Biochemist: Our target is a DUF305 domain-containing protein from Pseudomonas sp.: MTGHSMPAGGMNHGGDMKAMMKGMNDKMAGMTMTGNHDVDFAQMMRIHHQGAIDMAEMELKNGKDASMRKMAQEVIKAQKKEIATIDRFLAKNGVSTKGS

The starting antibody Fv is: VH: QVQLKESGPDLVQPSQTLSLTCTVSGFDVDYYGVHWVRQPPGKGLEWVGTLYVDDYIDYNSALKSRLSISRDTSKNQVFLKLSSLETEDTAMYYCTRMDGTTPSEKRLDYWGQGTSVTVSS VL: DIQMTQTTSSLSASLGDRVTFSCRASQDIKKYLNWYQQKPDGTVKLLIFYTSKLESGVPSRFSGSGSGTDYSLTIANLEQEDFATYFCQQYYNGLWTFGSGTKLEIK

Structure prediction before any mutation:
Amino acid sequence: MTGHSMPAGGMNHGGDMKAMMKGMNDKMAGMTMTGNHDVDFAQMMRIHHQGAIDMAEMELKNGKDASMRKMAQEVIKAQKKEIATIDRFLAKNGVSTKGS
Amino acid sequence: QVQLKESGPDLVQPSQTLSLTCTVSGFDVDYYGVHWVRQPPGKGLEWVGTLYVDDYIDYNSALKSRLSISRDTSKNQVFLKLSSLETEDTAMYYCTRMDGTTPSEKRLDYWGQGTSVTVSS
Amino acid sequence: DIQMTQTTSSLSASLGDRVTFSCRASQDIKKYLNWYQQKPDGTVKLLIFYTSKLESGVPSRFSGSGSGTDYSLTIANLEQEDFATYFCQQYYNGLWTFGSGTKLEIK
């Protein structure tokens, strides 16, 4: 194991989480409504679900409590399944989704 | 760490059903979609089908009537069945993991080494 | 259905050369395009995703570009390990289609 003096900034989860939340909120606020309720719902929910996954990933990276880590794992699994459904619906309706 | 390994018979006869297994490690099939891709000798890659994490399946339309894809999440395995085999089904068969945090960045990031299947009488 | 065309079946080049592979889609695929490398032993590796994003661990001598229907993969300063077959692949609208591949051979 080398004793490198590399920056160890990965434990600043308070600032990282706040930035993640702002990013999610900005994407939702910037979303253009199509007037199709189902499409608008799917697009909004996809942004929300990806934010939940990102937050849970941060818990798995930095968190130590077994029950919270377990919850994070289940959040990721459930949200990925719903995103798969959302993405197929959006593709079927001719809605392209852009990279985050 | 992330690994996919295809297994099954290397020689089968026409009209029989091909059964292949993709055994994965280093990730959970509950979290990532898995694709089957094949390559006939001397030819390019051909997408066969996709099993999504919500159990939805997409099939190559040319193969759909003969094709079944399924999984066993407790064994971390994905299965391919191709019925009514023809000599043109001779190919290397790969399973591969689908990843991407956004729809625009979906990609097949880890591939098995492939398993060779010959359909011959 | 979306067809992917790689009209050149093989290219010849020398170590240190720069080569460019072309890929054309039958319709606009909105940059939903990936590039894969297949070694002679059959192993397949992802190189580039979403037209131009480099997969982790892939050398920076690989780059991708394009838009609409026309896409390219470029390898600068060819090395021995780069002599392989290269496939483009589109995934627009949930369809997954590979090009026929272009084999890079040593001159």

How does it sit?

Structural biologist: The structures and binding effects here all come from computation, not measurement. Numbering each chain sequentially, heavy-chain D30 and D54 form salt bridges with K77 and R88 along a target helix, while CDR-H3 reaches target R46 and D87. Each round builds on the best design so far, and only improvements are kept.

Biochemist: If heavy-chain K106N were the only difference, would binding remain the same?

Structural biologist: No, it is predicted to increase, so we keep it. This CDR-H3 lysine sits near target R46, another positive charge. Asparagine makes no steady contact, so the gain probably reflects relieved repulsion.

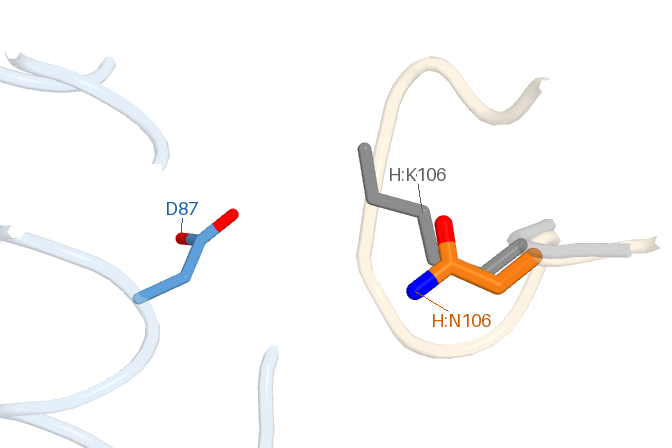
Heavy-chain K106N near target D87, with the old side chain gray, the new orange and target residues blue. Only one of the repeated predictions is pictured each time, with dashes for its possible hydrogen bonds; some don't hold up in repeat predictions, and the text doesn't count them.

Biochemist: Does heavy-chain Y56H do anything to binding?

Structural biologist: Not really; the prediction is neutral, and tyrosine stays. Either ring at this CDR-H2 position rests against target R88, apparently doing the same job.

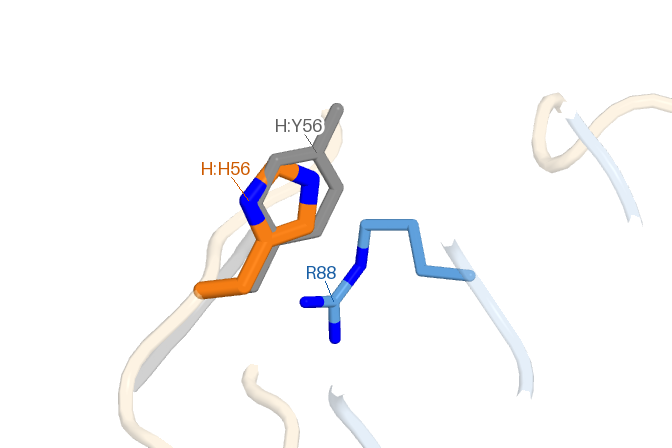
Heavy-chain Y56H beside target R88.

Biochemist: What happens with heavy-chain T102W/light-chain Y92F?

Structural biologist: Predicted binding improves, and both carry forward. Threonine only grazes target R46, T97 and K98, whereas the broad tryptophan packs against them. Neither CDR-L3 residue makes steady contact, though the paired change prevents assigning credit.

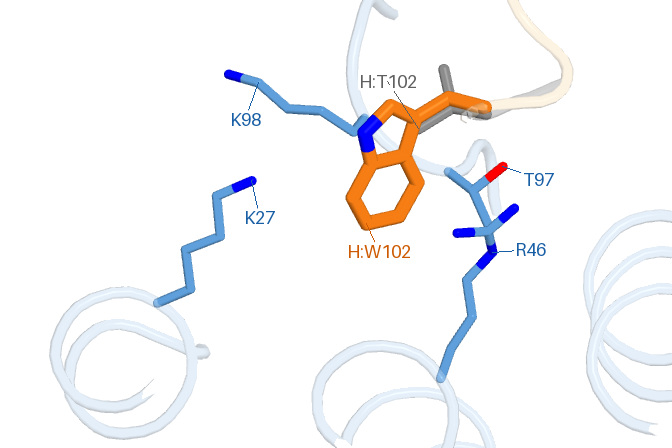
Heavy-chain T102W among target K27, R46, T97 and K98.

Biochemist: Would binding stay the same with heavy-chain T101Y/P103Y?

Structural biologist: No, it rises in the model, and both are kept. Heavy-chain Y101 retains contacts with target R46 and Q50 and adds a hydrogen bond to target D54. Heavy-chain Y103 keeps target D87, trades T97 for R46 and L90, and hydrogen-bonds to the A91 backbone. The pose also shifts, bringing heavy-chain Y52 against target A84 and R88, so the benefit may be distributed.

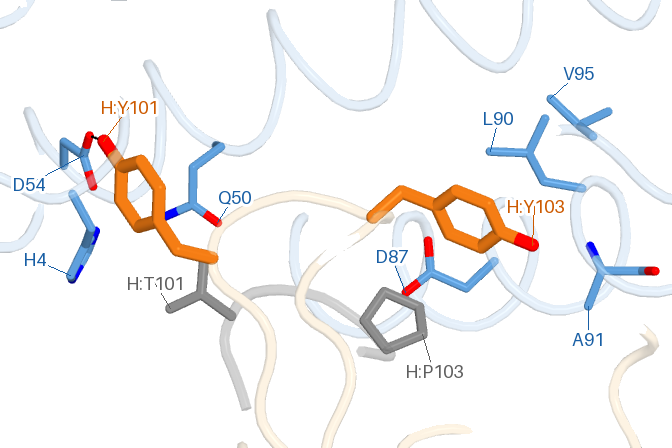
Heavy-chain T101Y/P103Y with target Q50, D54, D87, L90 and A91.

Biochemist: Does heavy-chain Y101F matter at all?

Structural biologist: Yes, it greatly weakens predicted binding, and no reliable pose emerges. Phenylalanine lacks the hydroxyl that bonds to target D54. That may contribute, though the earlier threonine holds a pose without that bond.

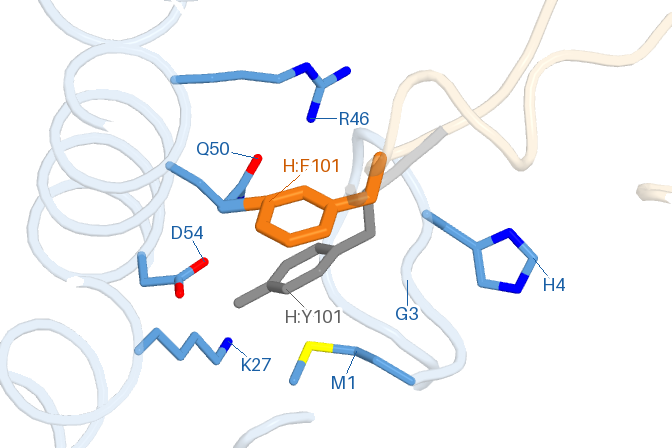
Heavy-chain Y101F near target R46, Q50 and D54.

Biochemist: What if we go with light-chain Y32D?

Structural biologist: Binding is expected to weaken. This CDR-L1 tyrosine lies against target S96 and bonds to the T97 backbone. Aspartate loses both contacts, presumably because it is too short.

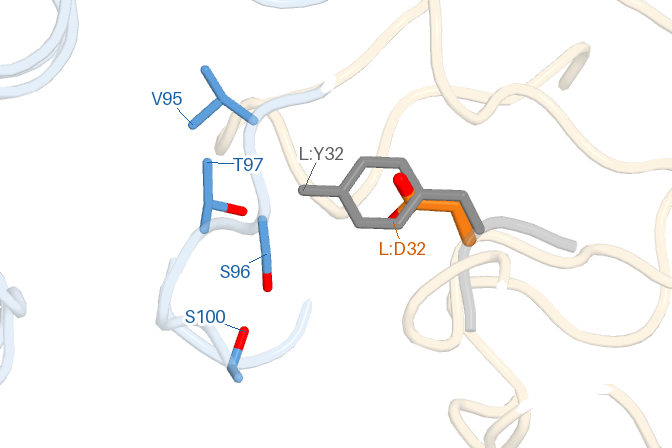
Light-chain Y32D near target V95, S96 and T97.

Biochemist: With only heavy-chain G100L/W102T changed, would binding hold steady?

Structural biologist: No, the model has it falling sharply, without a dependable pose. The glycine's backbone bonds to target R46, and the tryptophan now lies against target K27, I47 and Q50. Leucine may crowd the loop while threonine sacrifices packing; either could be responsible.

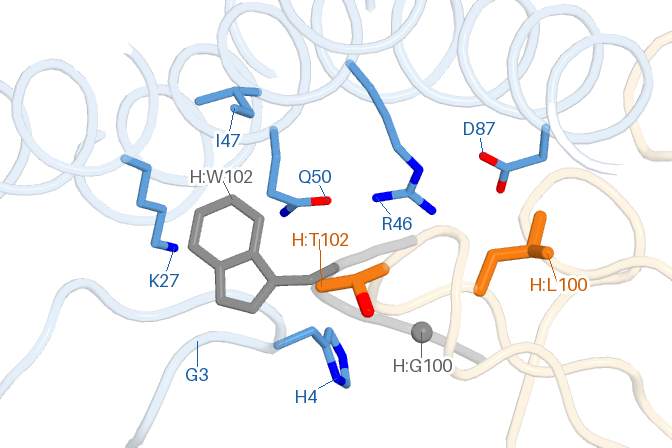
Heavy-chain G100L/W102T with target K27, R46, I47 and Q50.

Biochemist: Does heavy-chain D58I/light-chain Y50W have any effect?

Structural biologist: Not really; computed binding is similar, so neither is kept. In CDR-H2, isoleucine packs against target R88, which aspartate only brushes. The CDR-L2 ring remains peripheral. Heavy-chain Y103 loses some packing, perhaps offsetting any gain.

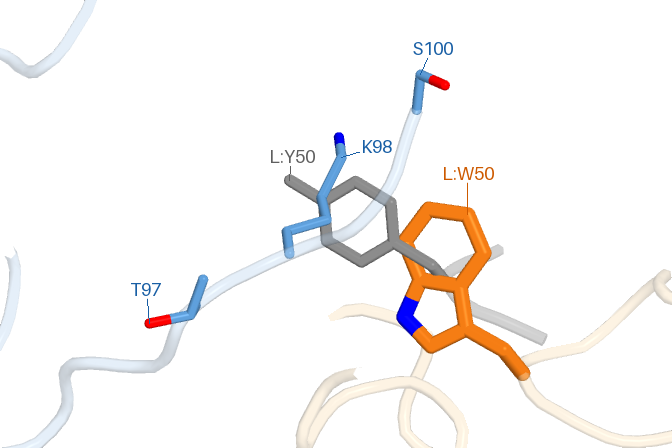
Light-chain Y50W near target T97, K98 and S100.

Biochemist: What happens with heavy-chain Y56F/Y103Q?

Structural biologist: Predicted binding gets much weaker, and the pose shifts. Phenylalanine still meets target R88, but glutamine keeps only target D87, losing R46, L90 and the A91 bond. That suggests heavy-chain position 103 matters, without isolating it.

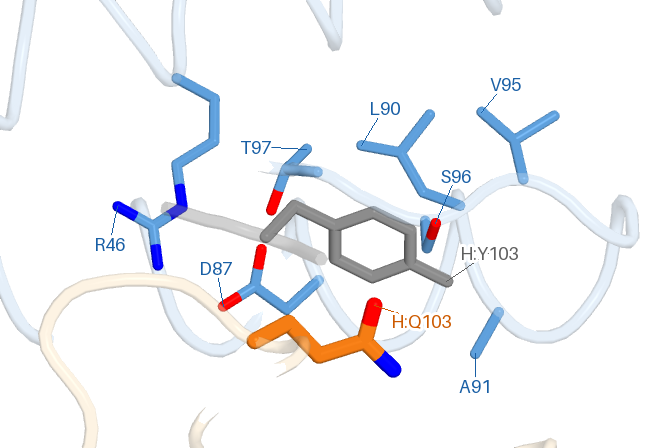
Heavy-chain Y103Q with target R46, D87, L90 and A91.

Biochemist: Would heavy-chain Y56L, taken alone, leave binding unchanged?

Structural biologist: No, it is predicted to fall severely, with no trustworthy pose. Tyrosine and histidine both serve against target R88, so its flat guanidinium group may prefer a ring to branched leucine.

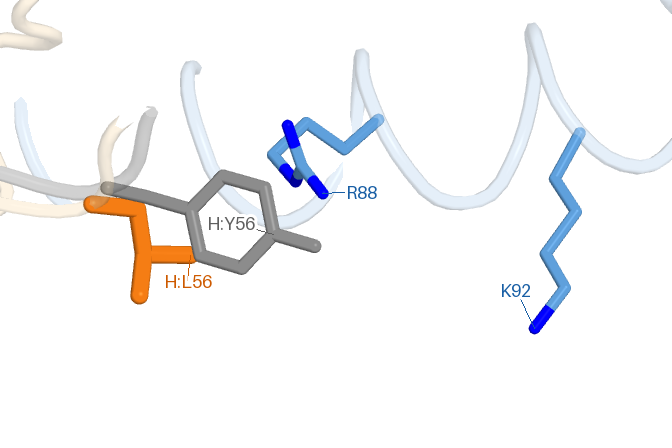
Heavy-chain Y56L near target R88 and K92.

Biochemist: Does heavy-chain V53E/Y103I do anything to binding?

Structural biologist: Yes, a large decrease is predicted. In CDR-H2, glutamate preserves valine's contacts with target K80 and K81 and adds A84, but forms no salt bridge. Isoleucine retains only target D87, plausibly lacking tyrosine's reach, though either substitution could hurt. Elsewhere, heavy-chain Y52, G100 and W102 lose their contacts with target R88, R46 and I47, respectively.

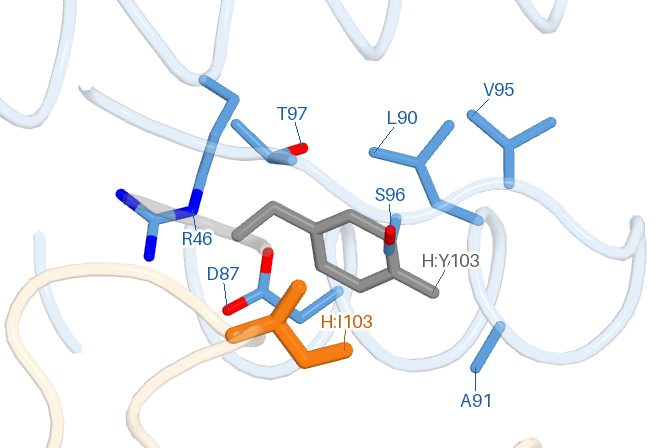
Heavy-chain Y103I with target R46, D87, L90 and A91.

Biochemist: What if we go with heavy-chain Y32N/S104R?

Structural biologist: Modelled binding gets far weaker. Both CDR-H1 residues merely skim target K80. Serine bonds to the backbone of target S100, whereas arginine finds no steady partner, and heavy-chain Y103 loses its bond to target A91. The bulkier residue may disturb CDR-H3, but it isn't tested alone.

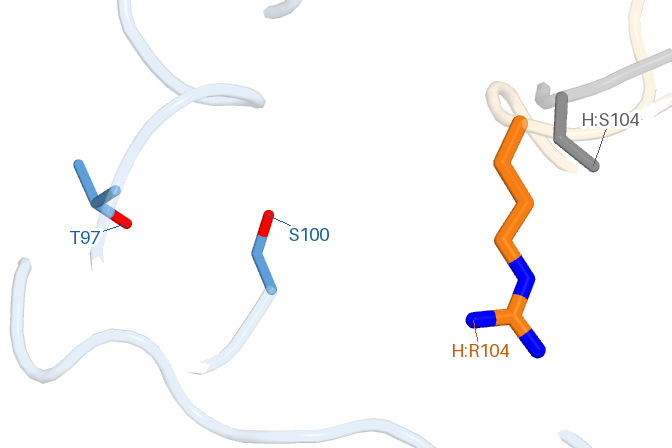
Heavy-chain S104R near target T97 and S100.

Biochemist: If heavy-chain Y101T/W102T were the only difference, would binding remain the same?

Structural biologist: No, it is expected to drop steeply. Restoring these threonines gives up the tyrosine's bond to target D54 and the tryptophan's packing against target I47. A new hydrogen bond to target K27 apparently cannot compensate.

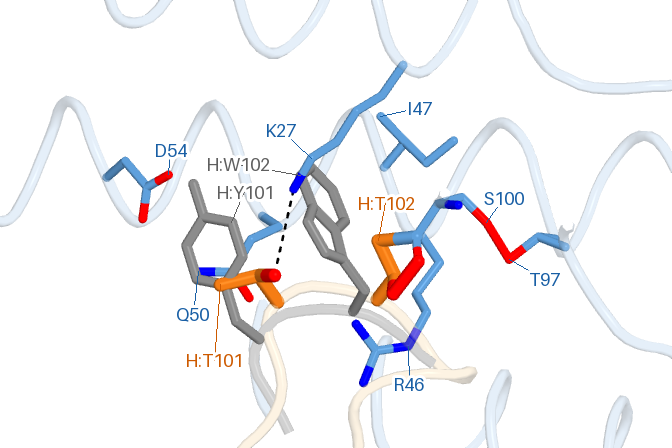
Heavy-chain Y101T/W102T with target K27, I47, Q50 and D54.

Biochemist: Does heavy-chain Y103L change anything?

Structural biologist: Yes, it weakens predicted binding. Leucine touches target D87, L90 and A91, but loses the R46 packing and the A91 hydrogen bond. Hydrophobic bulk seems to replace only part of what tyrosine offers.

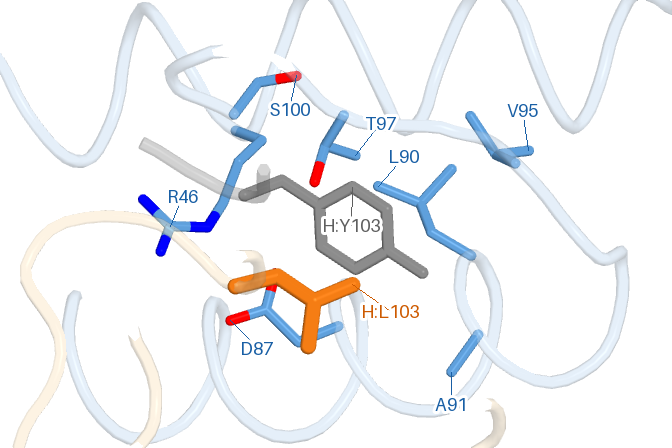
Heavy-chain Y103L with target R46, D87, L90 and A91.

Biochemist: What happens with heavy-chain D30Y/G100E?

Structural biologist: Computed binding gets much weaker, and the pose is uncertain. Tyrosine removes the CDR-H1 charge that pairs with target K77, while glutamate may strain the glycine backbone that bonds to target R46. We can't separate those effects.

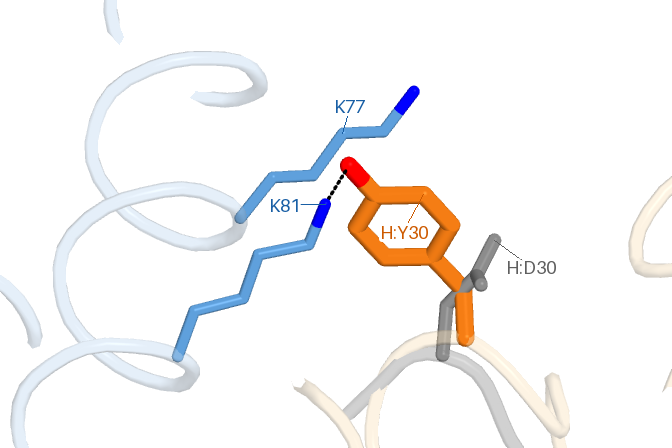
Heavy-chain D30Y near target K77 and K81.

Biochemist: Would binding stay the same with heavy-chain G33N/N106I?

Structural biologist: No, it is predicted to increase, and both are kept. In CDR-H1, asparagine lightly touches target A84, where glycine has no steady contact. Isoleucine replaces a hydrogen bond to target D87 with packing. These modest changes don't clearly explain the gain.

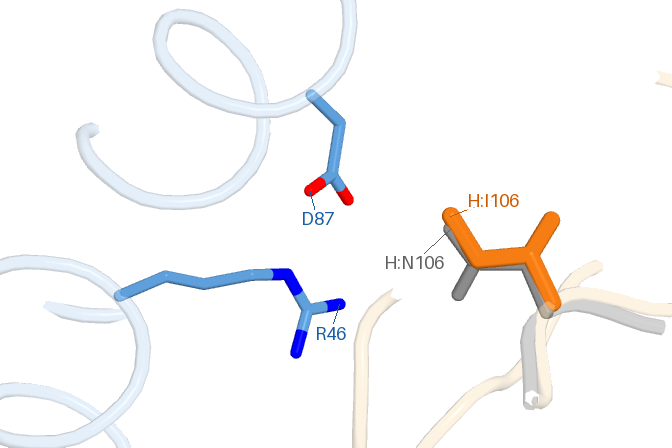
Heavy-chain N106I beside target R46 and D87.

Biochemist: Does heavy-chain Y32R/Y101A affect binding?

Structural biologist: Yes, the model has it weakening greatly. Arginine puts positive charge near target K80, which tyrosine only grazes. Alanine keeps the backbone bond to target R46 and contact with Q50, but loses target P7 and D54. Repulsion and lost contacts may both contribute.

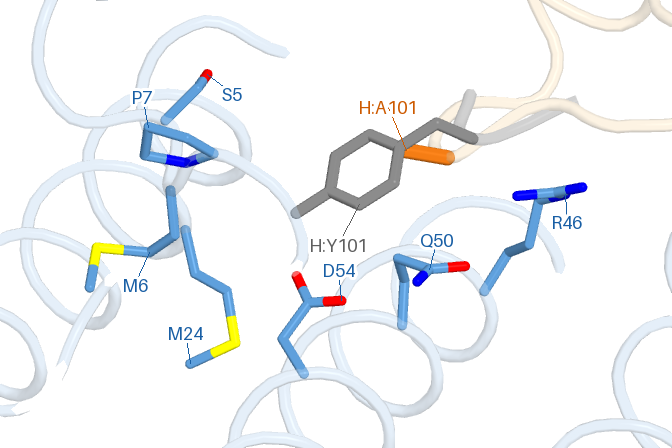
Heavy-chain Y101A with target P7, R46, Q50 and D54.

Biochemist: Which design comes out best overall?

Structural biologist: The one carrying heavy-chain G33N/T101Y/T102W/P103Y/K106I and light-chain Y92F. It is predicted to bind far better than the start, with a confidently modelled interface: VH: QVQLKESGPDLVQPSQTLSLTCTVSGFDVDYYNVHWVRQPPGKGLEWVGTLYVDDYIDYNSALKSRLSISRDTSKNQVFLKLSSLETEDTAMYYCTRMDGYWYSEIRLDYWGQGTSVTVSS VL: DIQMTQTTSSLSASLGDRVTFSCRASQDIKKYLNWYQQKPDGTVKLLIFYTSKLESGVPSRFSGSGSGTDYSLTIANLEQEDFATYFCQQYFNGLWTFGSGTKLEIK

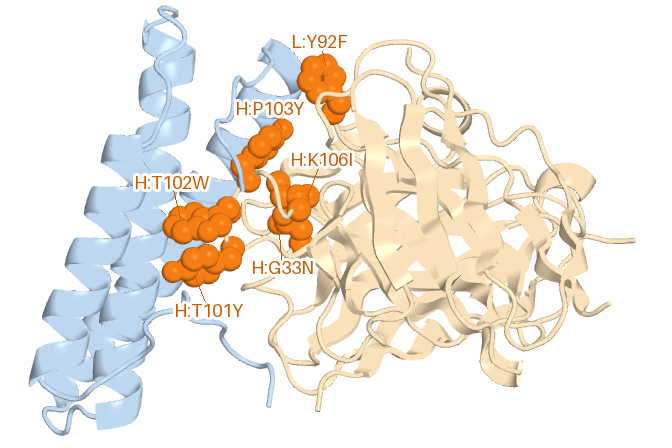
The final complex, with the target pale blue, the binder pale orange and side chains differing from the start as orange spheres.

Biochemist: So what does this target want from a binder?

Structural biologist: The predictions favor an aromatic CDR-H3. Heavy-chain Y101 offers a hydroxyl to target D54, heavy-chain W102 covers target M24, K27 and I47, and heavy-chain Y103 spans target R46, D87 and L90 while bonding to A91.

Along the target helix, they favor acidic heavy-chain D30 and D54 opposite target K77 and R88, packing from heavy-chain Y31, Y52 and V53, and a ring at heavy-chain 56. Light-chain 32 does better with tyrosine than aspartate.

They argue against trimming those aromatics or placing positive charge near target R46. Positive charge near target K80 and larger residues at heavy-chain G100 or S104 also look unfavorable, though that evidence comes only from paired substitutions.